Engineer: The target is PTS sugar transporter subunit IIA from Leptotrichiaceae.

Target sequence: MFNEKNVRCIKRVFNWEAAIKEAAQPLINNGDIADIYVEKIIENTKKMGFYMVLDDYIAMPHARPEDGVKNTSIAFLKLNEAVNFGTEKVYLIFLVAAKDANTHIDILKGLMFIFQNEELKKKLIEAKTKEELLEILKGVDVK

Starting minibinder sequence: DKVVDRLASEGYKVIPFLLSDDGEFNDEVESRVFELVKEMGPNGFEVERDEDGDVVMVAIIAPKQ

The predicted pose of the binder on its target:
């Protein structure tokens, strides 16, 4: 699920919009999503609020399949300094692009080990480099 | 439009999941969401509907241990 091409670690971003744009960069560069996908996530957030904030420093930005998904894909952006999504502090950003509901469910199954594991979330937040993140995530990707 | 906010106010952790407008939420998808929820725990999920009655969001209620 995670590899050197879809995992990034950076110090900080200006705001939640910048966080989404930065998280999307690997997927845009690889042709997995169109630029409009990022715009739709931001538009949805302005209309519906911070629907993508999951709790405990995690956000899962996503839009609908028709909003510019070319290939089902995921990108992980870790921030060393939190950014605010509304009133919530976020360090861990999992940007999800799914072509349909079935592939979205597959992605969620893969992410569950992170969402349900407090020790793992703490390790990811404490990591300072992409290499540390990949090593931590390598231990999760057993099955 | 308010399902996620209500569940959060009741102390639940929620995993939202946006759907296509074209009636993507069918019996097969619903069954797969149920399977996902069972793997997570017994908390279930709720749906948000638009004015036409179409499901536009699935709000998965994450289990608390």
């Amino acid at each position: 699920m995670f590899n050197e091409k879809n995992v990034r670690c950076i110090k900080r971003v200006f705001n939640w919009e910048a966080a989404i744009k930065e998280a999307a960069q690997p997927l845009i560069n690889n042709g997995d999503i169109a630029d409009i996908y990022v715009e739709k996530i931001i538009e949805n957030t302005k209309k519906m609020g911070f629907y993508m904030v999951l709790d405990d420093y995690i956000a899962m930005p996503h839009a609908r399949p028709e909003d510019g998904v070319k290939n089902t894909s995921i990108a992980f952006l870790k921030l060393n300094e939190a950014v605010n999504f509304g009133t919530e502090k976020v360090y861990l950003i999992f940007l999800v692009a799914a072509k349909d509901a079935n592939t979205h469910i597959d992605i969620l199954k893969g992410l569950m080990f992170i969402f349900q594991n407090e020790e793992l979330k703490k390790k990811l937040i404490e990591a300072k480099t992409k290499e540390e993140l990949l090593e931590i995530l390598k231990g999760v990707d057993v099955k | 439009d308010k399902v996620v906010d209500r569940l959060a106010s009741e102390g639940y952790k929620v995993i939202p999941f946006l759907l296509s407008d074209d009636g993507e939420f069918n019996d097969e998808v619903e069954s797969r969401v149920f399977e996902l929820v069972k793997e997570m725990g017994p908390n279930g999920f709720e749906v948000e509907r638009d004015e036409d009655g179409d499901v536009v969001m699935v709000a998965i209620i994450a289990p608390k241990q």

Analyst: The structures and changes in binding described here are all predictions, not measurements.

Engineer: What does p.Asp21Lys do in the binder?

Analyst: Asp21, in a loop, forms a salt bridge with target Arg64 and a backbone hydrogen bond to target Glu66, whose negative charge lies near its own. Predicted binding is stronger with lysine, and this mutant becomes the baseline for further comparison. Lys21 keeps the backbone bond and rests against Arg64 despite their like charges. Relief of repulsion from Glu66, along with that packing, may outweigh the lost salt bridge.

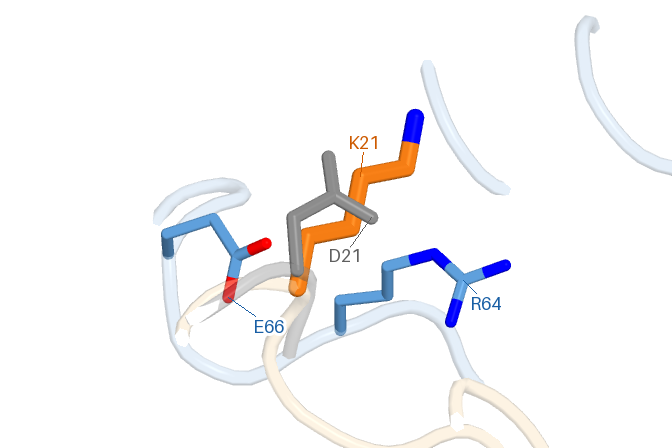
Binder p.Asp21Lys beside target Arg64 and Glu66, with the old side chain gray, the new one orange and target residues blue. In every panel, a dashed line is a polar contact in that particular model; a bond that most other predictions lack is treated as absent in the text.

Engineer: And p.Glu24Arg?

Analyst: Loop residue Glu24 lies against target Asp100 and Ala101 and hydrogen-bonds to the Ala101 backbone. The replacement is expected to hurt, so the baseline stands. Arg24 makes no lasting target contact, probably because its side chain cannot accept a hydrogen bond as a carboxylate does.

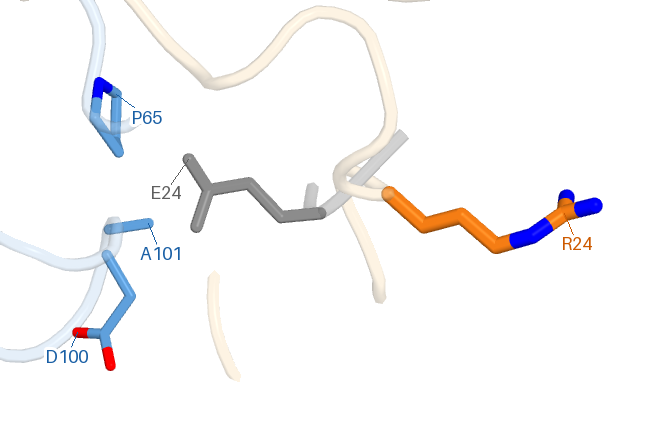
Binder p.Glu24Arg with target Pro65, Asp100 and Ala101.

Engineer: What about p.Ala8Arg, in the first helix?

Analyst: Ala8 has no stable contact with the target. Predicted affinity is higher with arginine, which joins the baseline. Arg8 hydrogen-bonds to the backbone of target Phe50, Tyr51 and Val53, while binder Pro16 gains contact with Tyr51. A long side chain with several donors likely reaches carbonyls that alanine cannot.

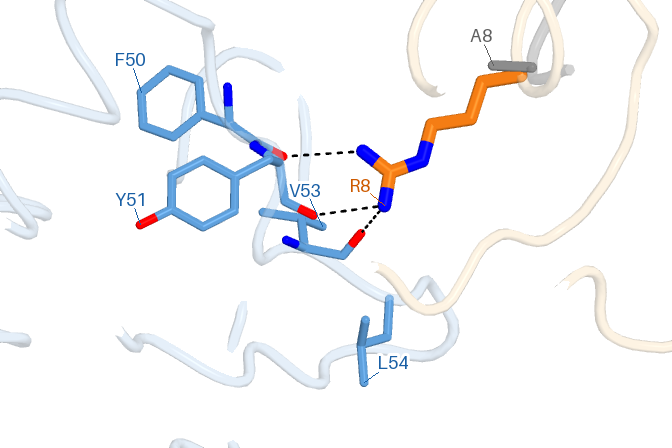
Binder p.Ala8Arg with target Phe50, Tyr51, Val53 and Leu54.

Engineer: How does p.Pro42Leu fare?

Analyst: Pro42 sits in a loop without consistently touching the target. Leucine is predicted to strengthen binding and is carried forward. It settles against target Met112, and that nonpolar contact plausibly explains the gain, although binder Lys13 loses a salt bridge to target Asp56 in this model.

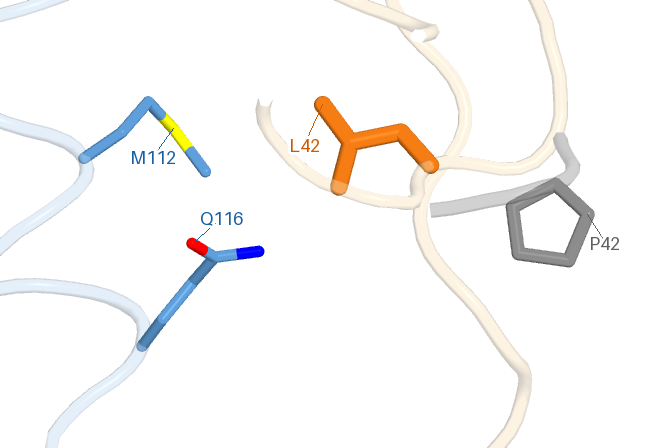
Binder p.Pro42Leu with target Met112 and Gln116, the old binder superimposed on the new pose.

Engineer: What happens with p.Pro16Ser?

Analyst: Pro16, in the first strand, leans on target Tyr51. Predicted binding is about the same, and the baseline keeps proline. Ser16 hydrogen-bonds to the Tyr51 backbone while binder Arg8 loses its bond there, so one interaction may simply substitute for another.

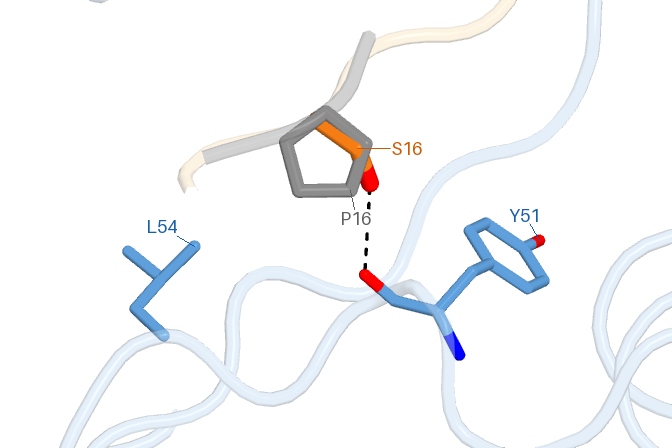
Binder p.Pro16Ser with target Tyr51 and Leu54.

Engineer: Glu24 touches target Asp100 and Ala101. What if the replacement is p.Glu24Asp?

Analyst: Predicted affinity is essentially unchanged, so Glu24 stays. Aspartate gives up the Asp100 contact but still touches Ala101 and bonds to its backbone. Together with the arginine mutant, this suggests that accepting the hydrogen bond matters more than the length of the acidic side chain.

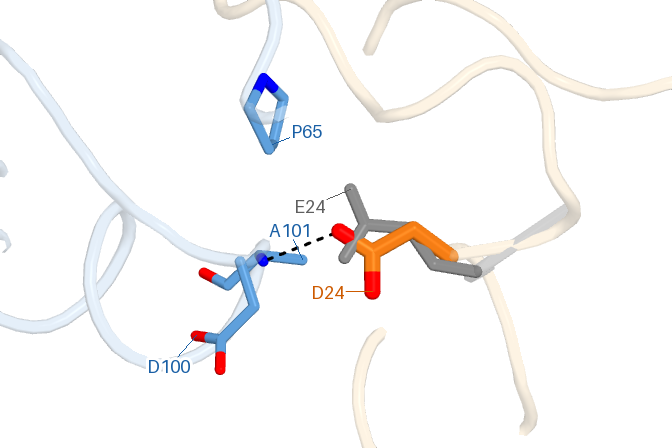
Binder p.Glu24Asp with target Pro65, Asp100 and Ala101.

Engineer: What comes of p.Asp1Ser + p.Met40Phe?

Analyst: Asp1, at the binder's N-terminus, touches target Met48. Met40, in the second helix, contacts target Met112 and Phe113 and makes a backbone hydrogen bond to Gln116. The pair is expected to help, and both enter the baseline. Ser1 adds a backbone-to-backbone bond with Met48, while Phe40 keeps methionine's contacts and also lies against target Lys109 and Gln116. Either the added bond or the ring's broader coverage could be responsible, since neither replacement appears alone.

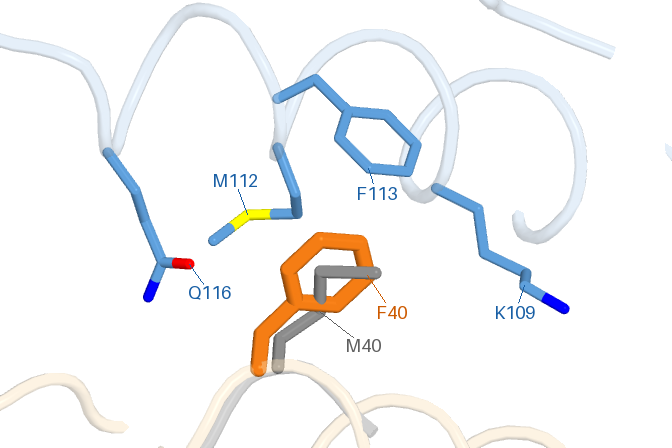
Binder p.Met40Phe with target Lys109, Met112, Phe113 and Gln116.

Engineer: How about p.Leu19Phe?

Analyst: Leu19, in the loop after the first strand, touches target Ala101 and bonds through its backbone to target Arg64. Predicted binding is weaker, and leucine is retained. Phe19 makes the same contacts, so they do not explain the loss.

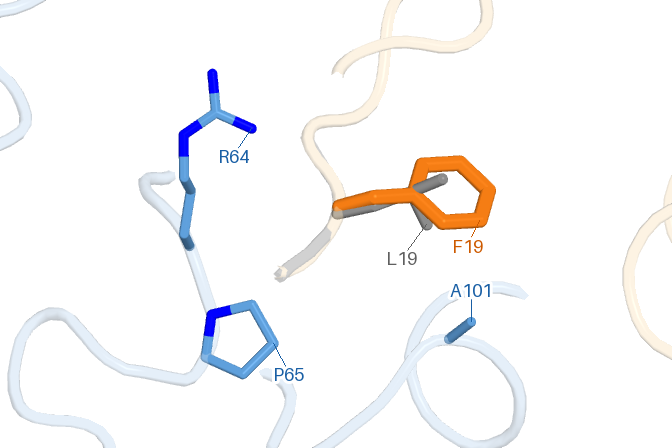
Binder p.Leu19Phe with target Arg64, Pro65 and Ala101.

Engineer: What does p.Lys21Tyr change?

Analyst: Lys21 lies along the positively charged target Arg64, with its backbone bonded to target Glu66. Predicted affinity holds about level, leaving lysine in the baseline. Tyr21 preserves both contacts and adds a hydrogen bond to Arg64. Lysine and tyrosine both offer packing without a negative charge near Glu66, which may be what this position needs.

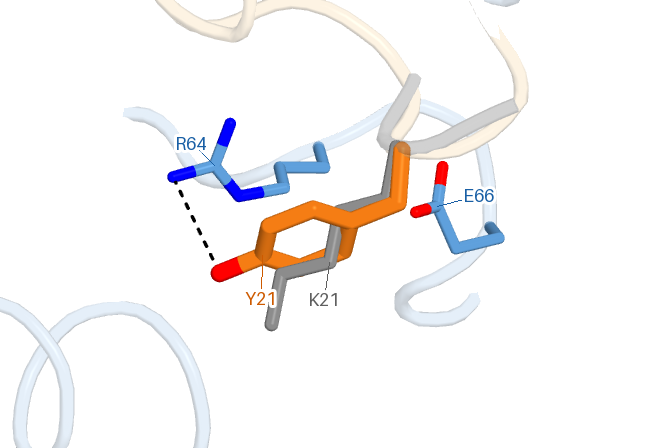
Binder p.Lys21Tyr with target Arg64 and Glu66.

Engineer: And p.Phe17Tyr, in the first strand?

Analyst: Phe17 nestles among target Ala101, His104, Ile105 and Leu108. Adding the hydroxyl is predicted to weaken binding, so the mutant is set aside. Tyr17 keeps His104 and Ile105 and reaches target His62, but loses Ala101 and Leu108. This largely nonpolar patch probably accommodates the extra polar group poorly.

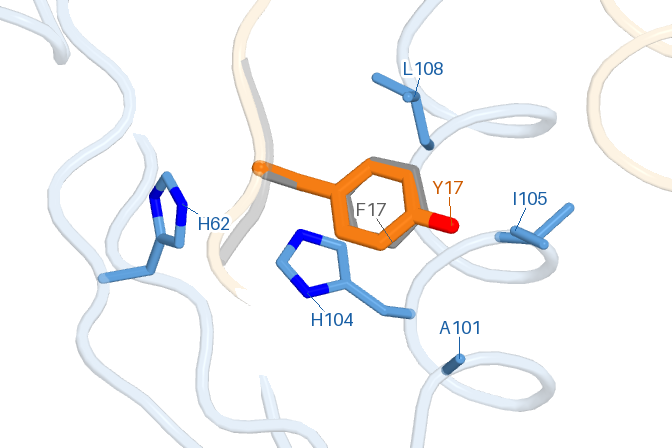
Binder p.Phe17Tyr with target His62, Ala101, His104, Ile105 and Leu108.

Engineer: What is the prediction for p.Asp5Glu + p.Leu19Gln?

Analyst: Asp5, in the first helix, only grazes target Met48, while Leu19 touches target Ala101 and bonds to Arg64. Predicted affinity is lower, and neither replacement is kept. Glu5 remains just as peripheral. Gln19 holds the backbone bond but loses Ala101, and binder Asp22 comes near the like charge of target Glu66. A poorer fit of this loop is plausible, though the two replacements' effects cannot be separated.

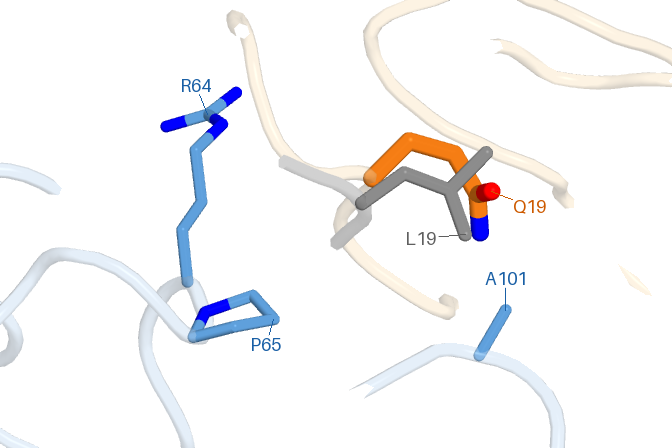
Binder p.Leu19Gln with target Arg64, Pro65 and Ala101.

Engineer: Phe17 contacts target Ala101, His104, Ile105 and Leu108. How does p.Phe17Leu compare?

Analyst: Predicted binding is much the same, and Phe17 remains. Leu17 touches only His104 and Leu108, while binder Ile15 also picks up Leu108. Given the tyrosine result, nonpolar character seems to count for more here than an aromatic ring.

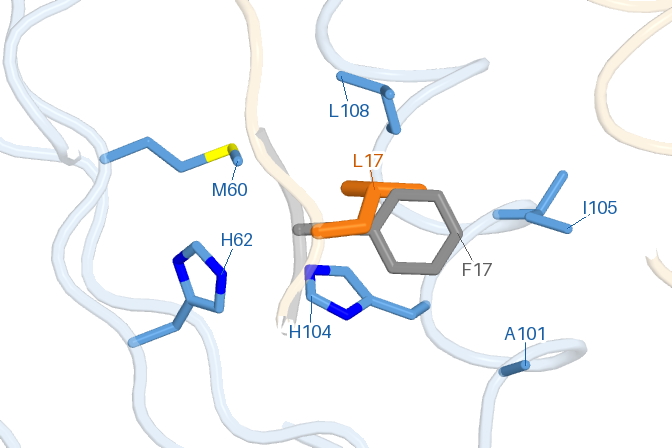
Binder p.Phe17Leu with target Met60, His62, Ala101, His104, Ile105 and Leu108.

Engineer: What about p.Leu19Ala, where leucine meets target Ala101 and Arg64?

Analyst: That replacement is expected to hurt and is not adopted. Ala19 retains the backbone bond to Arg64 but no longer reaches Ala101. Since phenylalanine also fares worse, the position appears to prefer leucine's particular size and shape.

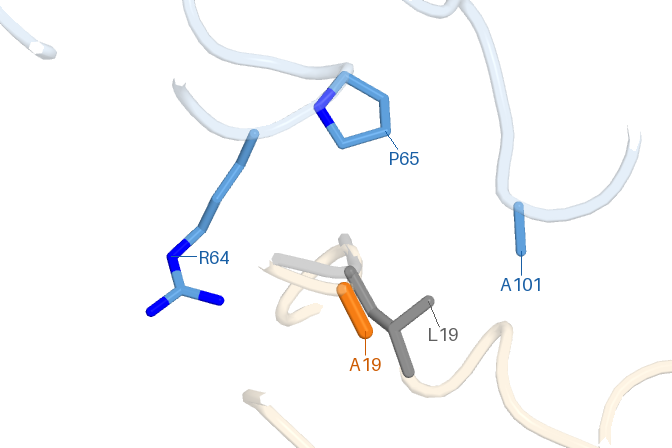
Binder p.Leu19Ala with target Arg64, Pro65 and Ala101.

Engineer: How does p.Leu18Ile + p.Val56Ile turn out?

Analyst: Leu18, in the first strand, contacts target Met48, Tyr51, His62, Ala63 and Arg64, with a backbone hydrogen bond to His62. Binder Val56, in the third strand, bonds through its backbone to Arg64. Predicted binding is weaker for the pair, so the baseline is unchanged. Ile18 loses Met48 and Ala63, and Ile56 has no persistent target contact. Altered branching at 18, extra bulk at 56 or both could disturb the fit.

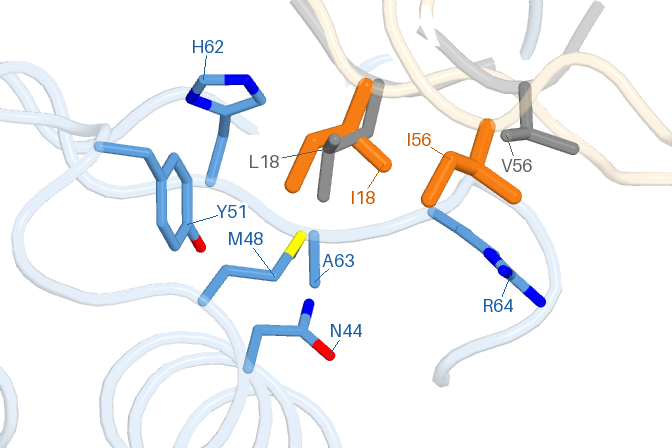
Binder p.Leu18Ile + p.Val56Ile with target Asn44, Met48, Tyr51, His62, Ala63 and Arg64.

Engineer: What does p.Val14Phe do?

Analyst: Val14, in the first strand, just brushes target Val53 and Leu54. With phenylalanine, predicted affinity is lower, so valine stays. Phe14 scarcely reaches Leu54, while binder Arg8 and Leu19 lose their packing against target Tyr51 and Ala101, respectively. The effect may be indirect, with the bulky ring shifting other parts of the binder.

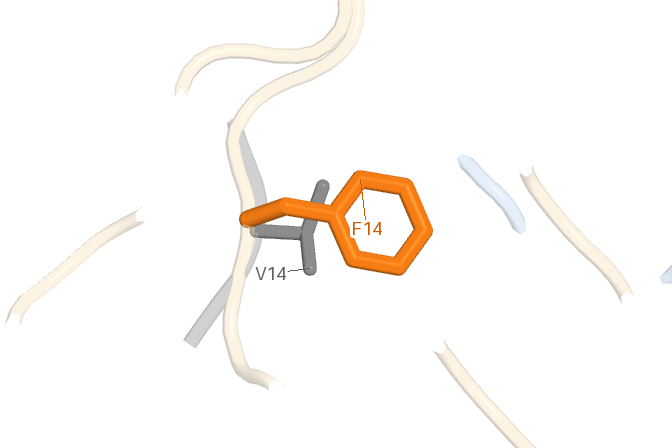
Binder p.Val14Phe, with no target residue near enough to be drawn.

Engineer: And p.Val56Ala?

Analyst: Binder Val56 supplies a backbone hydrogen bond to target Arg64. Alanine is predicted to weaken binding and is left out. Ala56 loses that bond and only skims Arg64, and binder Ser20 loses its bond to target Glu66. Valine's side chain may hold the backbone in position, an idea consistent with the Arg64 bond also vanishing in the mutant containing Ile56.

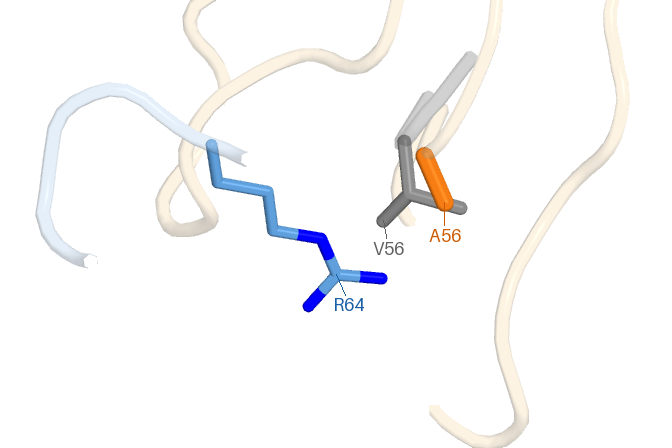
Binder p.Val56Ala with target Arg64.

Engineer: What follows from p.Arg8Tyr?

Analyst: Arg8 bonds to the backbone of target Phe50, Tyr51 and Val53 and also rests on Tyr51. Tyrosine is expected to hurt, so the baseline keeps arginine. Of those contacts, Tyr8 preserves only the Val53 bond. A single hydroxyl probably cannot stand in for arginine's spread of donors.

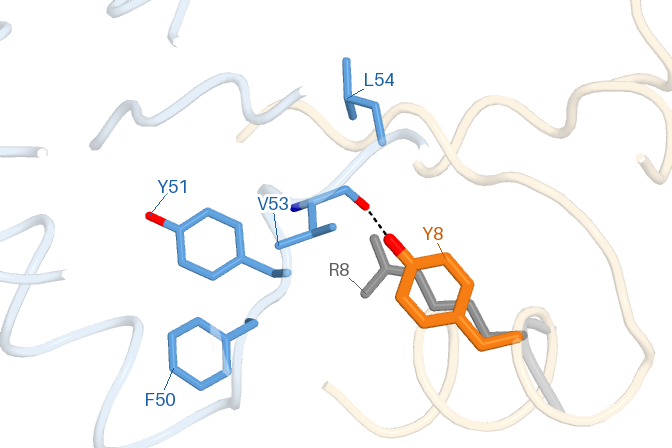
Binder p.Arg8Tyr with target Phe50, Tyr51, Val53 and Leu54.

Engineer: How about p.Ser1Gly + p.Ser20Thr?

Analyst: Ser1 touches target Met48 and bonds to its backbone. Loop residue Ser20 sits against target Pro65 and hydrogen-bonds to Glu66. Predicted binding is weaker, and both serines stay. Gly1 hardly meets Met48, while Thr20 touches Pro65 and Glu66 without the hydrogen bond. Each site loses a bond, so either could contribute.

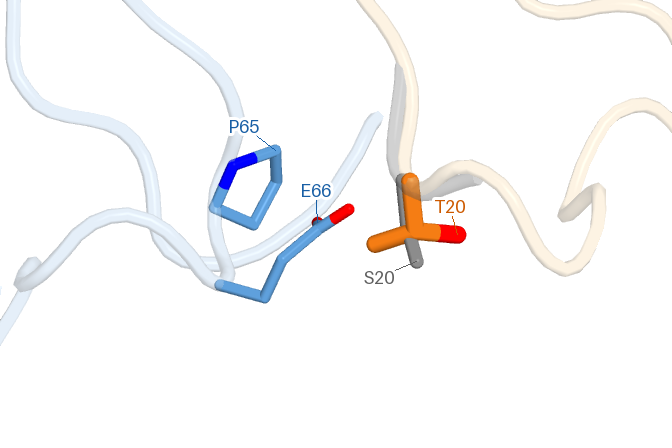
Binder p.Ser20Thr with target Pro65 and Glu66.

Engineer: What happens with p.Glu24Asp + p.Arg32Lys?

Analyst: Glu24 contacts target Asp100 and Ala101. Arg32, in the second helix, hydrogen-bonds to the side chain and backbone of target Asn102, touches Ile105 and forms a salt bridge with Asp106, close to the positive Lys109. Predicted affinity is about the same, and the baseline stands. Asp24 keeps only its bond to the Ala101 backbone. Lys32 retains the Asn102 backbone bond, the Ile105 contact and the salt bridge, and avoids Lys109. Preserving the charges and the bonds to the target's backbone may be enough.

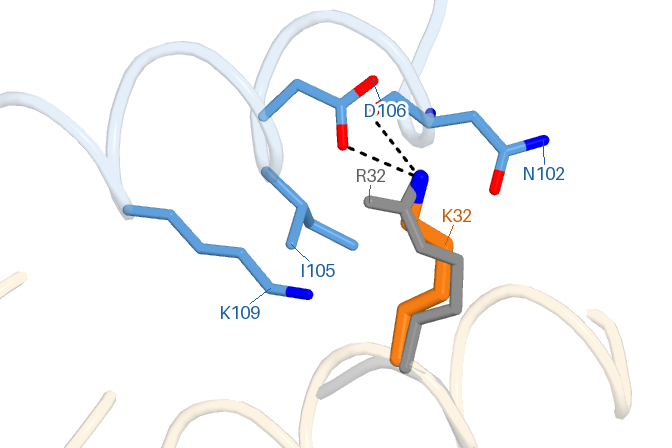
Binder p.Arg32Lys with target Asn102, Ile105, Asp106 and Lys109.

Engineer: Which design is best overall?

Analyst: The baseline carrying p.Asp1Ser + p.Ala8Arg + p.Asp21Lys + p.Met40Phe + p.Pro42Leu. Its predicted binding is far stronger than the starting design's, and its interface is modelled with confidence.

Final sequence: SKVVDRLRSEGYKVIPFLLSKDGEFNDEVESRVFELVKEFGLNGFEVERDEDGDVVMVAIIAPKQ

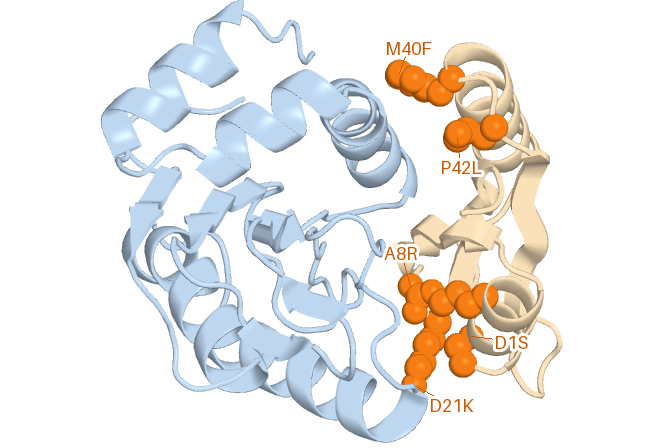
The whole final complex, with the target pale blue, the binder pale orange and side chains that differ from the start as orange spheres.

Engineer: What does this target want from a binder?

Analyst: The predictions favor a nonpolar strand and adjoining loop whose backbone bonds to target His62 and Arg64. That means phenylalanine or leucine at binder position 17 and leucine at 19, with Val56 also bonding to Arg64. Binder Leu18 and Ser20 look worth keeping, though their evidence comes from paired replacements. Leu42 covers target Met112, and Phe40 on the same patch is favored jointly with Ser1.

Among the polar contacts, they favor arginine at binder position 8 for the target backbone around Tyr51, lysine or tyrosine at 21 beside target Arg64, and an acidic residue at 24 for the backbone of target Ala101. At 32, either arginine or lysine appears able to pair with target Asp106.

In the binder, the predictions argue against aspartate at 21, arginine at 24, tyrosine at 8 or 17, phenylalanine at 14 or 19, and trimming 19 or 56 to alanine.